The target was a putative sulphur relay protein of the TusB/DsrH family from Vibrio tapetis, possibly a single domain of it, and the binder was a 114-residue nanobody.

Target sequence: MLHIIKTIAGLNDAMQYSNESDEFILVEAAIYAANAGHKDFKLIHVAPERVFLLSADIDARGLNEFVDVRFEVVDFSGWVTLTERHSQTMTWD

Starting nanobody: QVQLVESGGGLVQAGGSLRLSCAASGSTISGNAAGWYRQAPGKQRELVAAISAGGTIYYADSVKGRFTLSRDNAKNTVYLQMNSLKPEDTAVYYCNVRESIMYWGQGTQVTVSS

Modelled complex:
């Protein structure tokens, strides 16, 4: 399953339901948790290679130099590729 | 001991509806995270709908607008109302409740014919 996480509250909830094969894309307000200095960074307790960040939302918020480098940054075409790897998606808003 | 018993599965034609029930005993479902999963033959078990401990409800995008998760605290029961059913919804449906550990029901079969 690909988890599409739009909020920090959604991130916290999604982490309660994740499986080993699940991947996560952080978008919108959830992108702030990808900053290691953010209080909610600790919510991300899955392997970093399973977590993806939308470049458009990083750029819109000026987070380019603050997001943890272990997370892969993708554009919209990369989001489509992630979606195609999974049979299902779930949106956490 | 916590026990979860699913019911309400069956055979239905595409476009039809079913209501799944998950009756809990040995614990209260109020204030606990709960969810519905499904597993089709040869596929991994997948999350369909979830309710957080705080009461926020989430759905898999493929079922959003067709399925409705609810709970009745007086009956200690979680429901999944499934409308506009498609053949791709055919699976065994499992409920779960998260307390200190995650508890699972035995599953109920849903079969949607074209």
């Amino acid at each position: 399953m690909l988890h599409i996480i739009k909020t920090i509250a959604g991130l916290n909830d999604a982490m309660q339901y994740s499986n080993e094969s699940d991947e996560f894309i952080l978008v919108e307000a959830a992108i702030y948790a990808a900053n290691a200095g953010h209080k909610d960074f600790k919510l991300i307790h899955v392997a970093p290679e399973r977590v993806f960040l939308l470049s458009a939302d990083i750029d819109a918020r000026g987070l380019n130099e603050f997001v943890d480098v272990r997370f892969e940054v993708v554009d919209f075409s990369g989001w489509v590729t992630l979606t195609e790897r999974h049979s299902q998606t779930m949106t956490w808003d | 001991q916590v026990q979860l018993v699913e019911s309400g599965g069956g055979l239905v034609q595409a476009g039809g509806s079913l209501r799944l029930s998950c009756a809990a005993s040995g614990s209260t479902i109020s204030g606990n995270a709960a969810g519905w999963y499904r597993q089709a033959p040869g596929k991994q078990r997948e999350l369909v709908a979830a309710i957080s401990a705080g009461g926020t409800i989430y759905y898999a995008d493929s079922v959003k607008g067709r399925f409705t998760l609810s709970r009745d605290n007086a009956k200690n029961t979680v429901y999944l109302q499934m409308n506009s059913l498609k053949p791709e919804d055919t699976a065994v449906y499992y409920c779960n409740v998260r307390e200190s550990i995650m508890y699972w029901g035995q599953g109920t079969q849903v079969t949607v014919s074209s």

The site combined a helical stretch around D13, loop residues including M1 and Y17, and a strand from Q88 to W92. Numbering is sequential along each chain and follows no antibody scheme. All structures and the effects of all mutations were inferred from computational predictions, and none was measured.

At the start, the nanobody's framework L47 lay against target M1, Y17, M90 and W92, while its D61 and S62 hydrogen-bonded to the strand. Binder A34, A50 and I51 surrounded target Y17, and binder Y58 reached D13 and W92. This design was the first running best.

With S52F and Y58Q, both in CDR2, the binder was predicted to grip the target far worse. S52 had only grazed target D13 and Y17, whereas Y58 had hydrogen-bonded to D13 and packed against D13 and W92. The variant had no reliable pose, so added bulk and the lost aromatic ring could not be separated as causes.

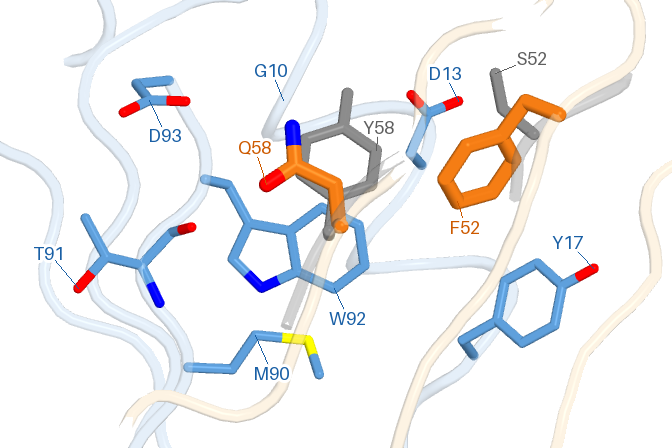
Y58Q and S52F near target D13, Y17 and W92, with old side chains in gray, new ones in orange and target residues in blue. In every panel, a dashed line is a polar contact in that particular model; some don't hold up in repeat predictions, and the text doesn't count them.

For the A34D variant, in CDR1, the predicted affinity declined. Alanine and aspartate made the same backbone hydrogen bond to target Y17. The mutation thus added a charge without adding a contact, perhaps at some cost in desolvation.

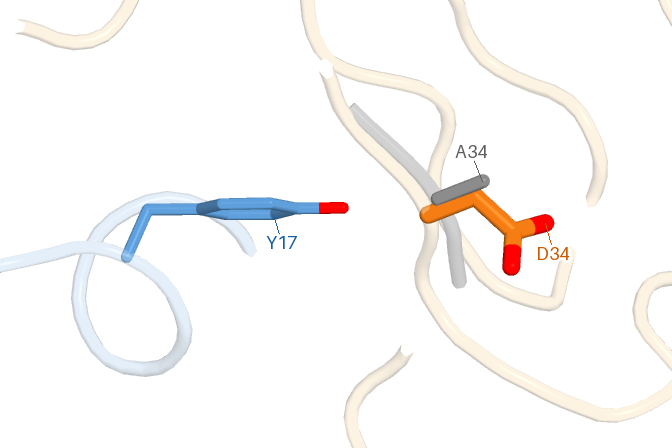
A34D beside target Y17.

When S52K and Y58I were modeled, the complex was strongly destabilized. No dependable pose emerged. Isoleucine lacks the hydroxyl and flat ring that tyrosine had offered target D13 and W92, but the longer side chain at 52 may also have contributed.

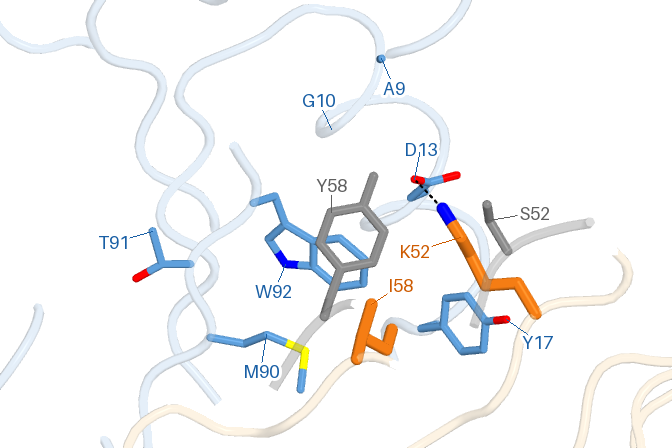
Y58I and S52K with target D13, Y17, M90 and W92.

With A34D and the CDR2 mutation Y59W, the binder was expected to grip the target better. D34 kept the backbone bond to target Y17, and W59, like the tyrosine, only brushed M90 and T91. Nearby, binder A50 gained packing against target W92, and Y58 against M90. Since A34D alone had hurt, tryptophan made the difference in this background, possibly by settling its neighbors against the strand. This variant became the running best.

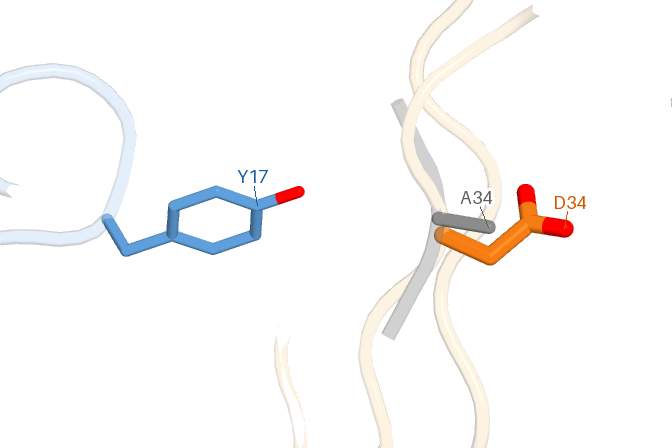
A34D next to target Y17.

For the S52R variant, the computed affinity fell sharply. The serine had sat just at the edge of target D13 and Y17. Arginine might in principle pair with D13, but the model could no longer place the binder with confidence, suggesting that this large side chain was hard to accommodate.

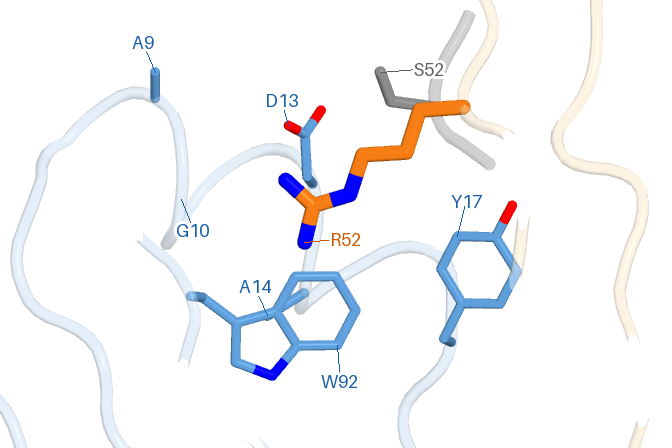
S52R laid onto the earlier design's pose, near target D13, Y17 and W92.

When S52T and the CDR3 mutation R98N were modeled, the complex was destabilized. T52 packed against target D13, which serine had hardly reached. However, N98 lost the arginine's light touch on Q16, and binder Y58 no longer packed against M90. Either mutation could have been responsible.

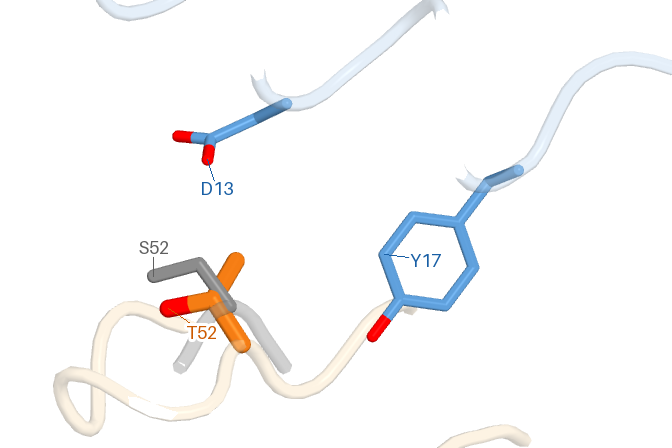
S52T with target D13 and Y17.

With Y58K and W59V, the predicted grip was far worse. Y58 had bonded to target D13 and packed against D13, M90 and W92, while W59 had skimmed M90 and T91. Removing both rings left no trustworthy pose, even though lysine's charge could have complemented D13.

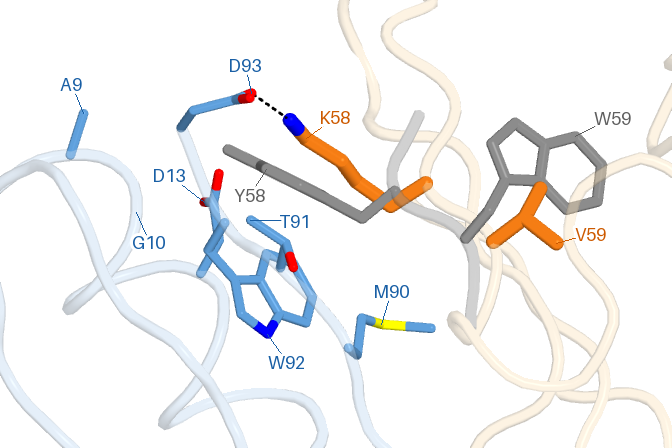
Y58K and W59V near target D13, M90, T91 and W92.

For the variant with A50Y and S52L, both in CDR2, the modeled affinity dropped steeply. The small A50 had fitted against target Y17 and W92, with S52 lightly touching D13 and Y17. Enlarging both may have crowded this surface, although no reliable pose was available to confirm it.

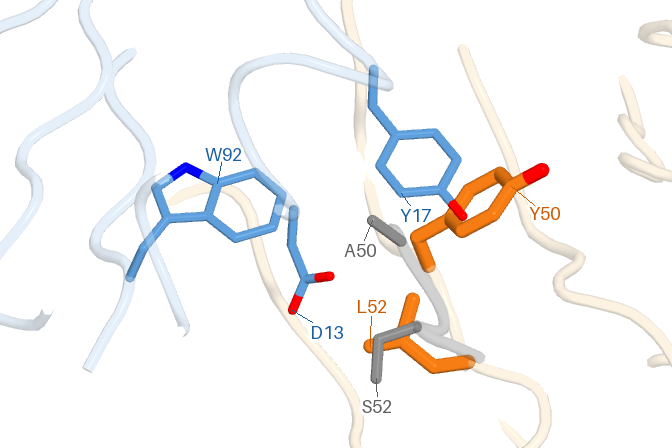
A50Y and S52L with target D13, Y17 and W92.

When D34T and Y58N were modeled, the complex was greatly destabilized. T34 preserved the backbone bond to target Y17. N58 still touched W92 but lost the hydrogen bond to D13 and the packing against D13 and M90. Asparagine was probably too short to span these residues, though its effect was not isolated.

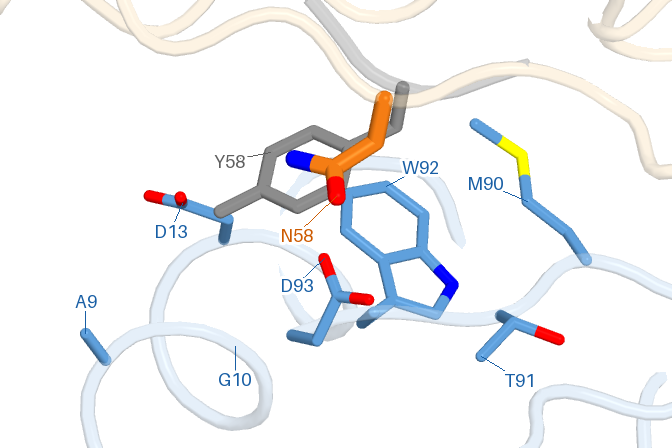
Y58N among target D13, M90 and W92.

With I51V and W59Q in CDR2, the binder was predicted to hold the target far less well. I51 had bonded to target Y17 through its backbone, and W59 had only grazed M90 and T91. Those contacts did not explain why the pose became uncertain; either side chain may have supported the loop's shape.

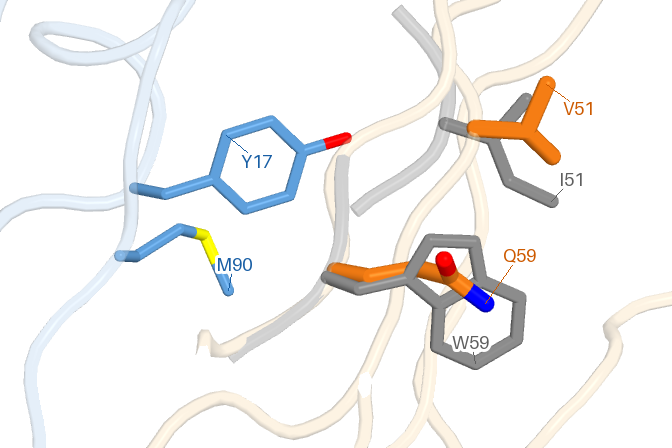
I51V and W59Q laid onto the earlier design's pose, with target Y17 and M90.

For the A33L variant, in CDR1, the predicted affinity improved. Alanine had brushed target Y17, and leucine made no persistent target contact. Its neighbor D34, however, now packed against Y17, while the hydrogen bond from framework Q44 to target S21 disappeared. The benefit seemed indirect, perhaps a repositioning of CDR1. A33L was carried into the running best.

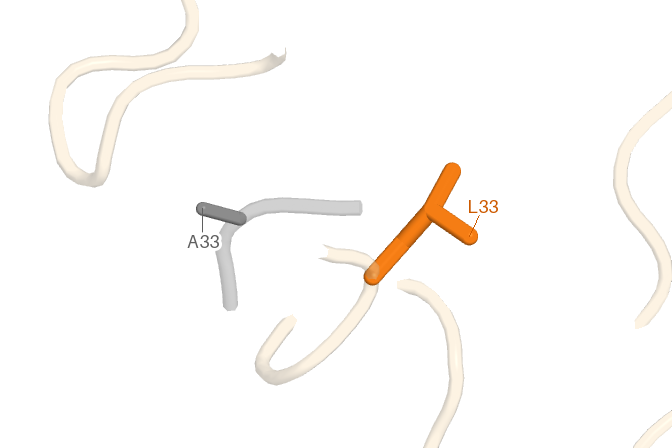
A33L, with the old binder laid onto the new pose and no target residue close enough to draw.

When W59R and R98S were modeled, the complex was severely destabilized. Both old side chains had been marginal contacts, W59 with target M90 and T91, and R98 by now with Y17. No convincing pose remained. The result fitted an indirect role for tryptophan but did not isolate it.

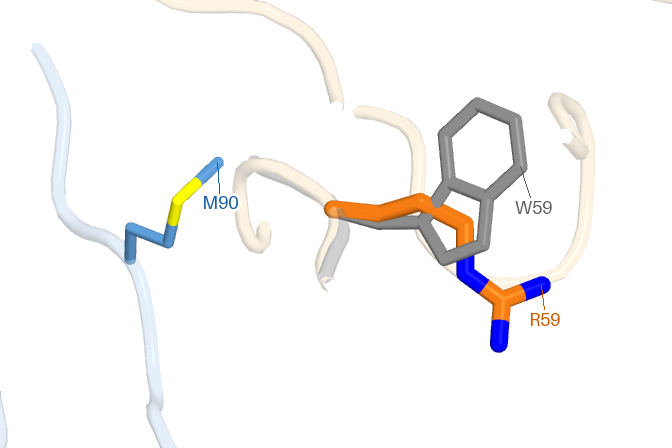
W59R beside target M90.

With I51F, the binder was expected to grip the target worse. The backbone bond to target Y17 survived, and framework E46 even gained a hydrogen bond to target S87. The contacts did not account for the decline.

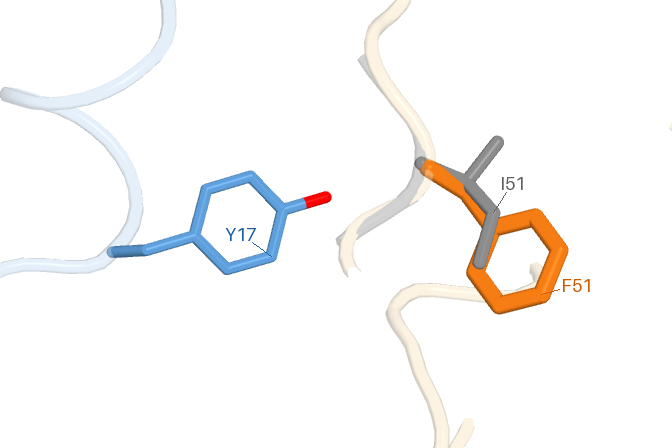
I51F near target Y17.

For the D34E and Y58H variant, the computed affinity declined. E34 kept the backbone bond to target Y17 and added a hydrogen bond, but lost the packing. H58 retained the bond to D13 and the contact with W92, yet no longer packed against D13 or M90. Binder S52 also lost the packing it had acquired against D13. Histidine appeared to do only part of tyrosine's job, though D34E may have shared the cost.

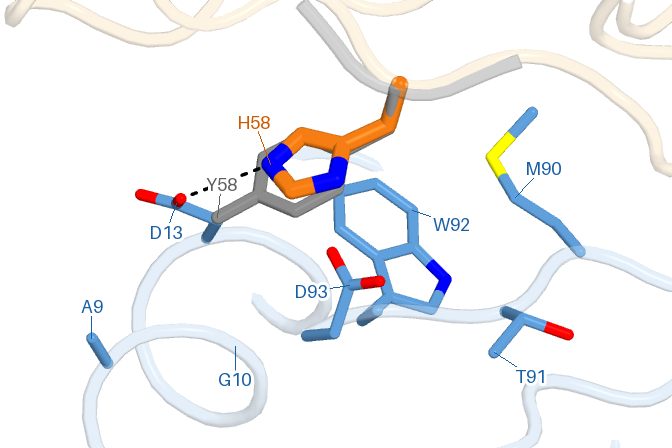
Y58H with target D13, M90 and W92.

When I51H and S52K were modeled, the complex was destabilized. H51 kept the backbone bond to target Y17, and K52 added a salt bridge to the existing packing against D13. Binder Q44, E46 and R98 gained hydrogen bonds to target S21, S87 and the Q16 backbone, respectively. A long side chain could therefore fit at 52, but these polar gains did not add up to a benefit, for reasons the contacts left unclear.

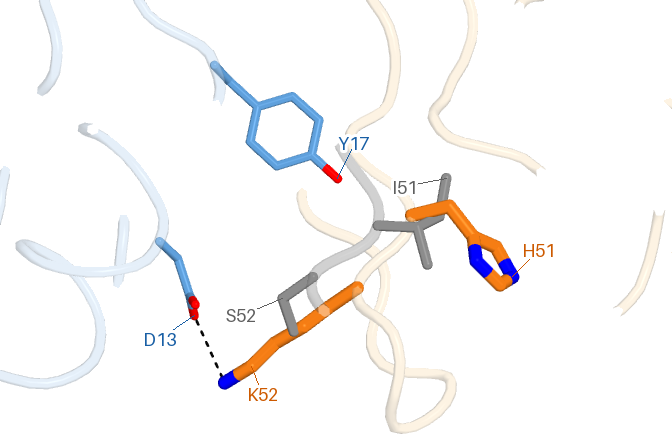
S52K and I51H with target D13 and Y17.

With I101T and M102G in CDR3, the binder was predicted to grip the target better. Neither position made a lasting target contact before or after. Trimming these hydrophobic side chains may have altered the loop's conformation, but the contacts offered no explanation. Both mutations joined the running best.

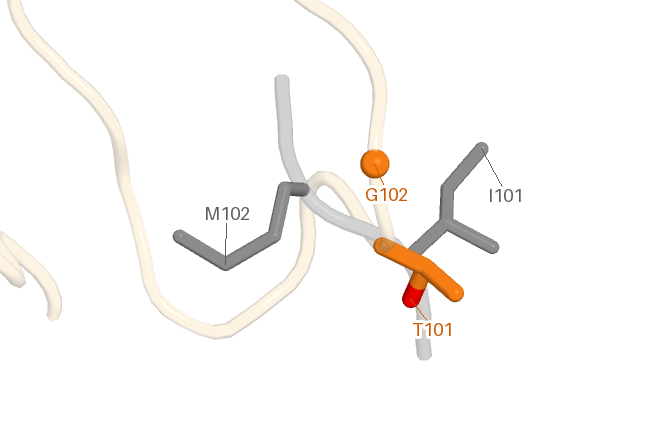
I101T and M102G, with no target residue close enough to draw.

For the D34A and W59Y variant, which restored both starting residues, the predicted affinity fell sharply. D34 had by now gained a further hydrogen bond to target Y17 alongside its packing, and alanine kept only the backbone bond. Y59 grazed the strand as tryptophan had, but binder A50 lost its packing against W92, and S52 against D13. New packing of L33 against target Q16 and Y17 did not compensate.

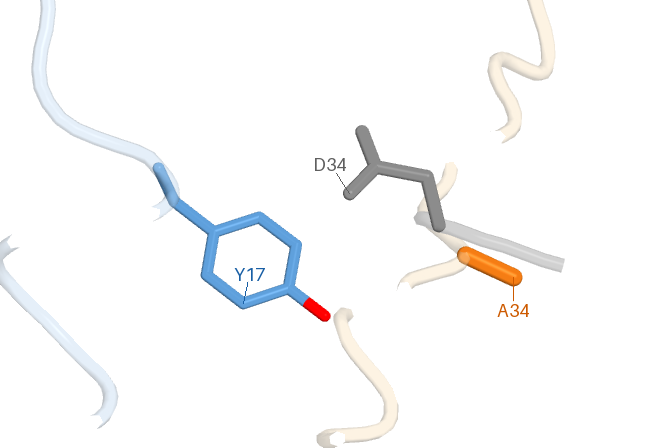
D34A beside target Y17.

When Y58Q was modeled alone, the complex was strongly destabilized. Glutamine still touched target W92 but lost the bond to D13 and the packing against D13 and M90, and binder S52 lost its packing against D13 too. This isolated the tyrosine's value, which probably came from a rigid ring that covered nonpolar surface while presenting a hydroxyl to D13.

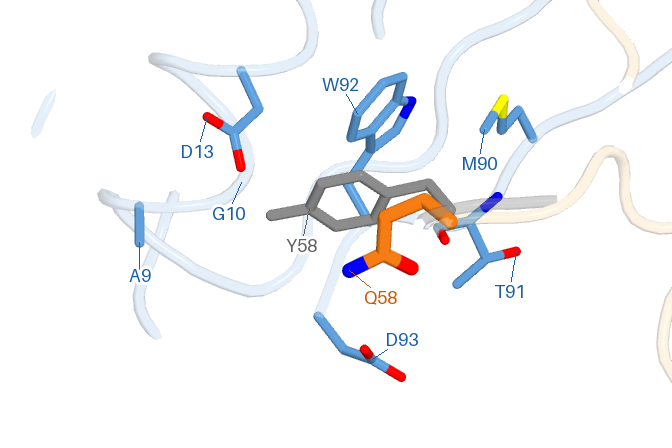
Y58Q near target D13, M90 and W92.

With R98V, the modeled grip was worse. Arginine had only brushed target Y17, and valine made no regular contact. Binder D34 also lost its extra hydrogen bond to Y17, and Y58 its packing against M90, suggesting that R98 helped hold other residues in place.

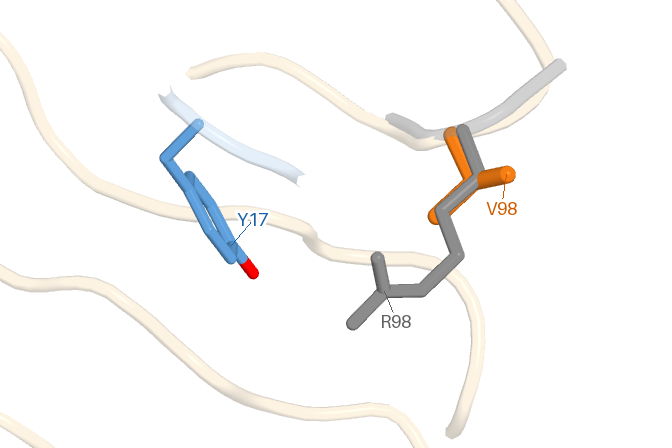
R98V near target Y17.

The overall best carried A33L, A34D, Y59W, I101T and M102G. It had a confidently modeled interface and was predicted to bind far better than the starting nanobody.

Final sequence: QVQLVESGGGLVQAGGSLRLSCAASGSTISGNLDGWYRQAPGKQRELVAAISAGGTIYWADSVKGRFTLSRDNAKNTVYLQMNSLKPEDTAVYYCNVRESTGYWGQGTQVTVSS

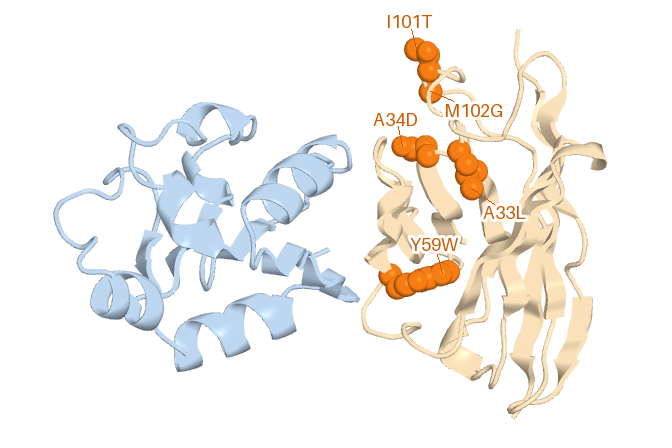
The final complex, with the target in pale blue, the binder in pale orange and side chains that differ from the start as orange spheres.

The predictions favored a binder that covered target Y17, M90 and W92 while hydrogen-bonding to D13 and the strand. Tyrosine at binder position 58 linked D13 to that nonpolar patch, and every variant replacing it fared worse. Target Y17 was held by the backbones of binder 34 and 51, with the small A50 packed against both Y17 and W92. Aspartate at 34 added bonding and packing in the final design but had been unfavorable alone. In the framework, the hydrophobic L47 covered the same patch, E46 and S62 met target Q88, and D61 bonded to T89 and T91, although none of these was varied.

The predictions also favored residues with little or no direct contact: leucine at 33, tryptophan at 59 alongside D34, arginine at 98, and the T101 and G102 pair. They argued against removing the rings at 58 and 59, replacing I51, or enlarging S52 or A50, though many of those changes were tried only in pairs. An added salt bridge or hydrogen bond was not by itself a sign of better predicted binding.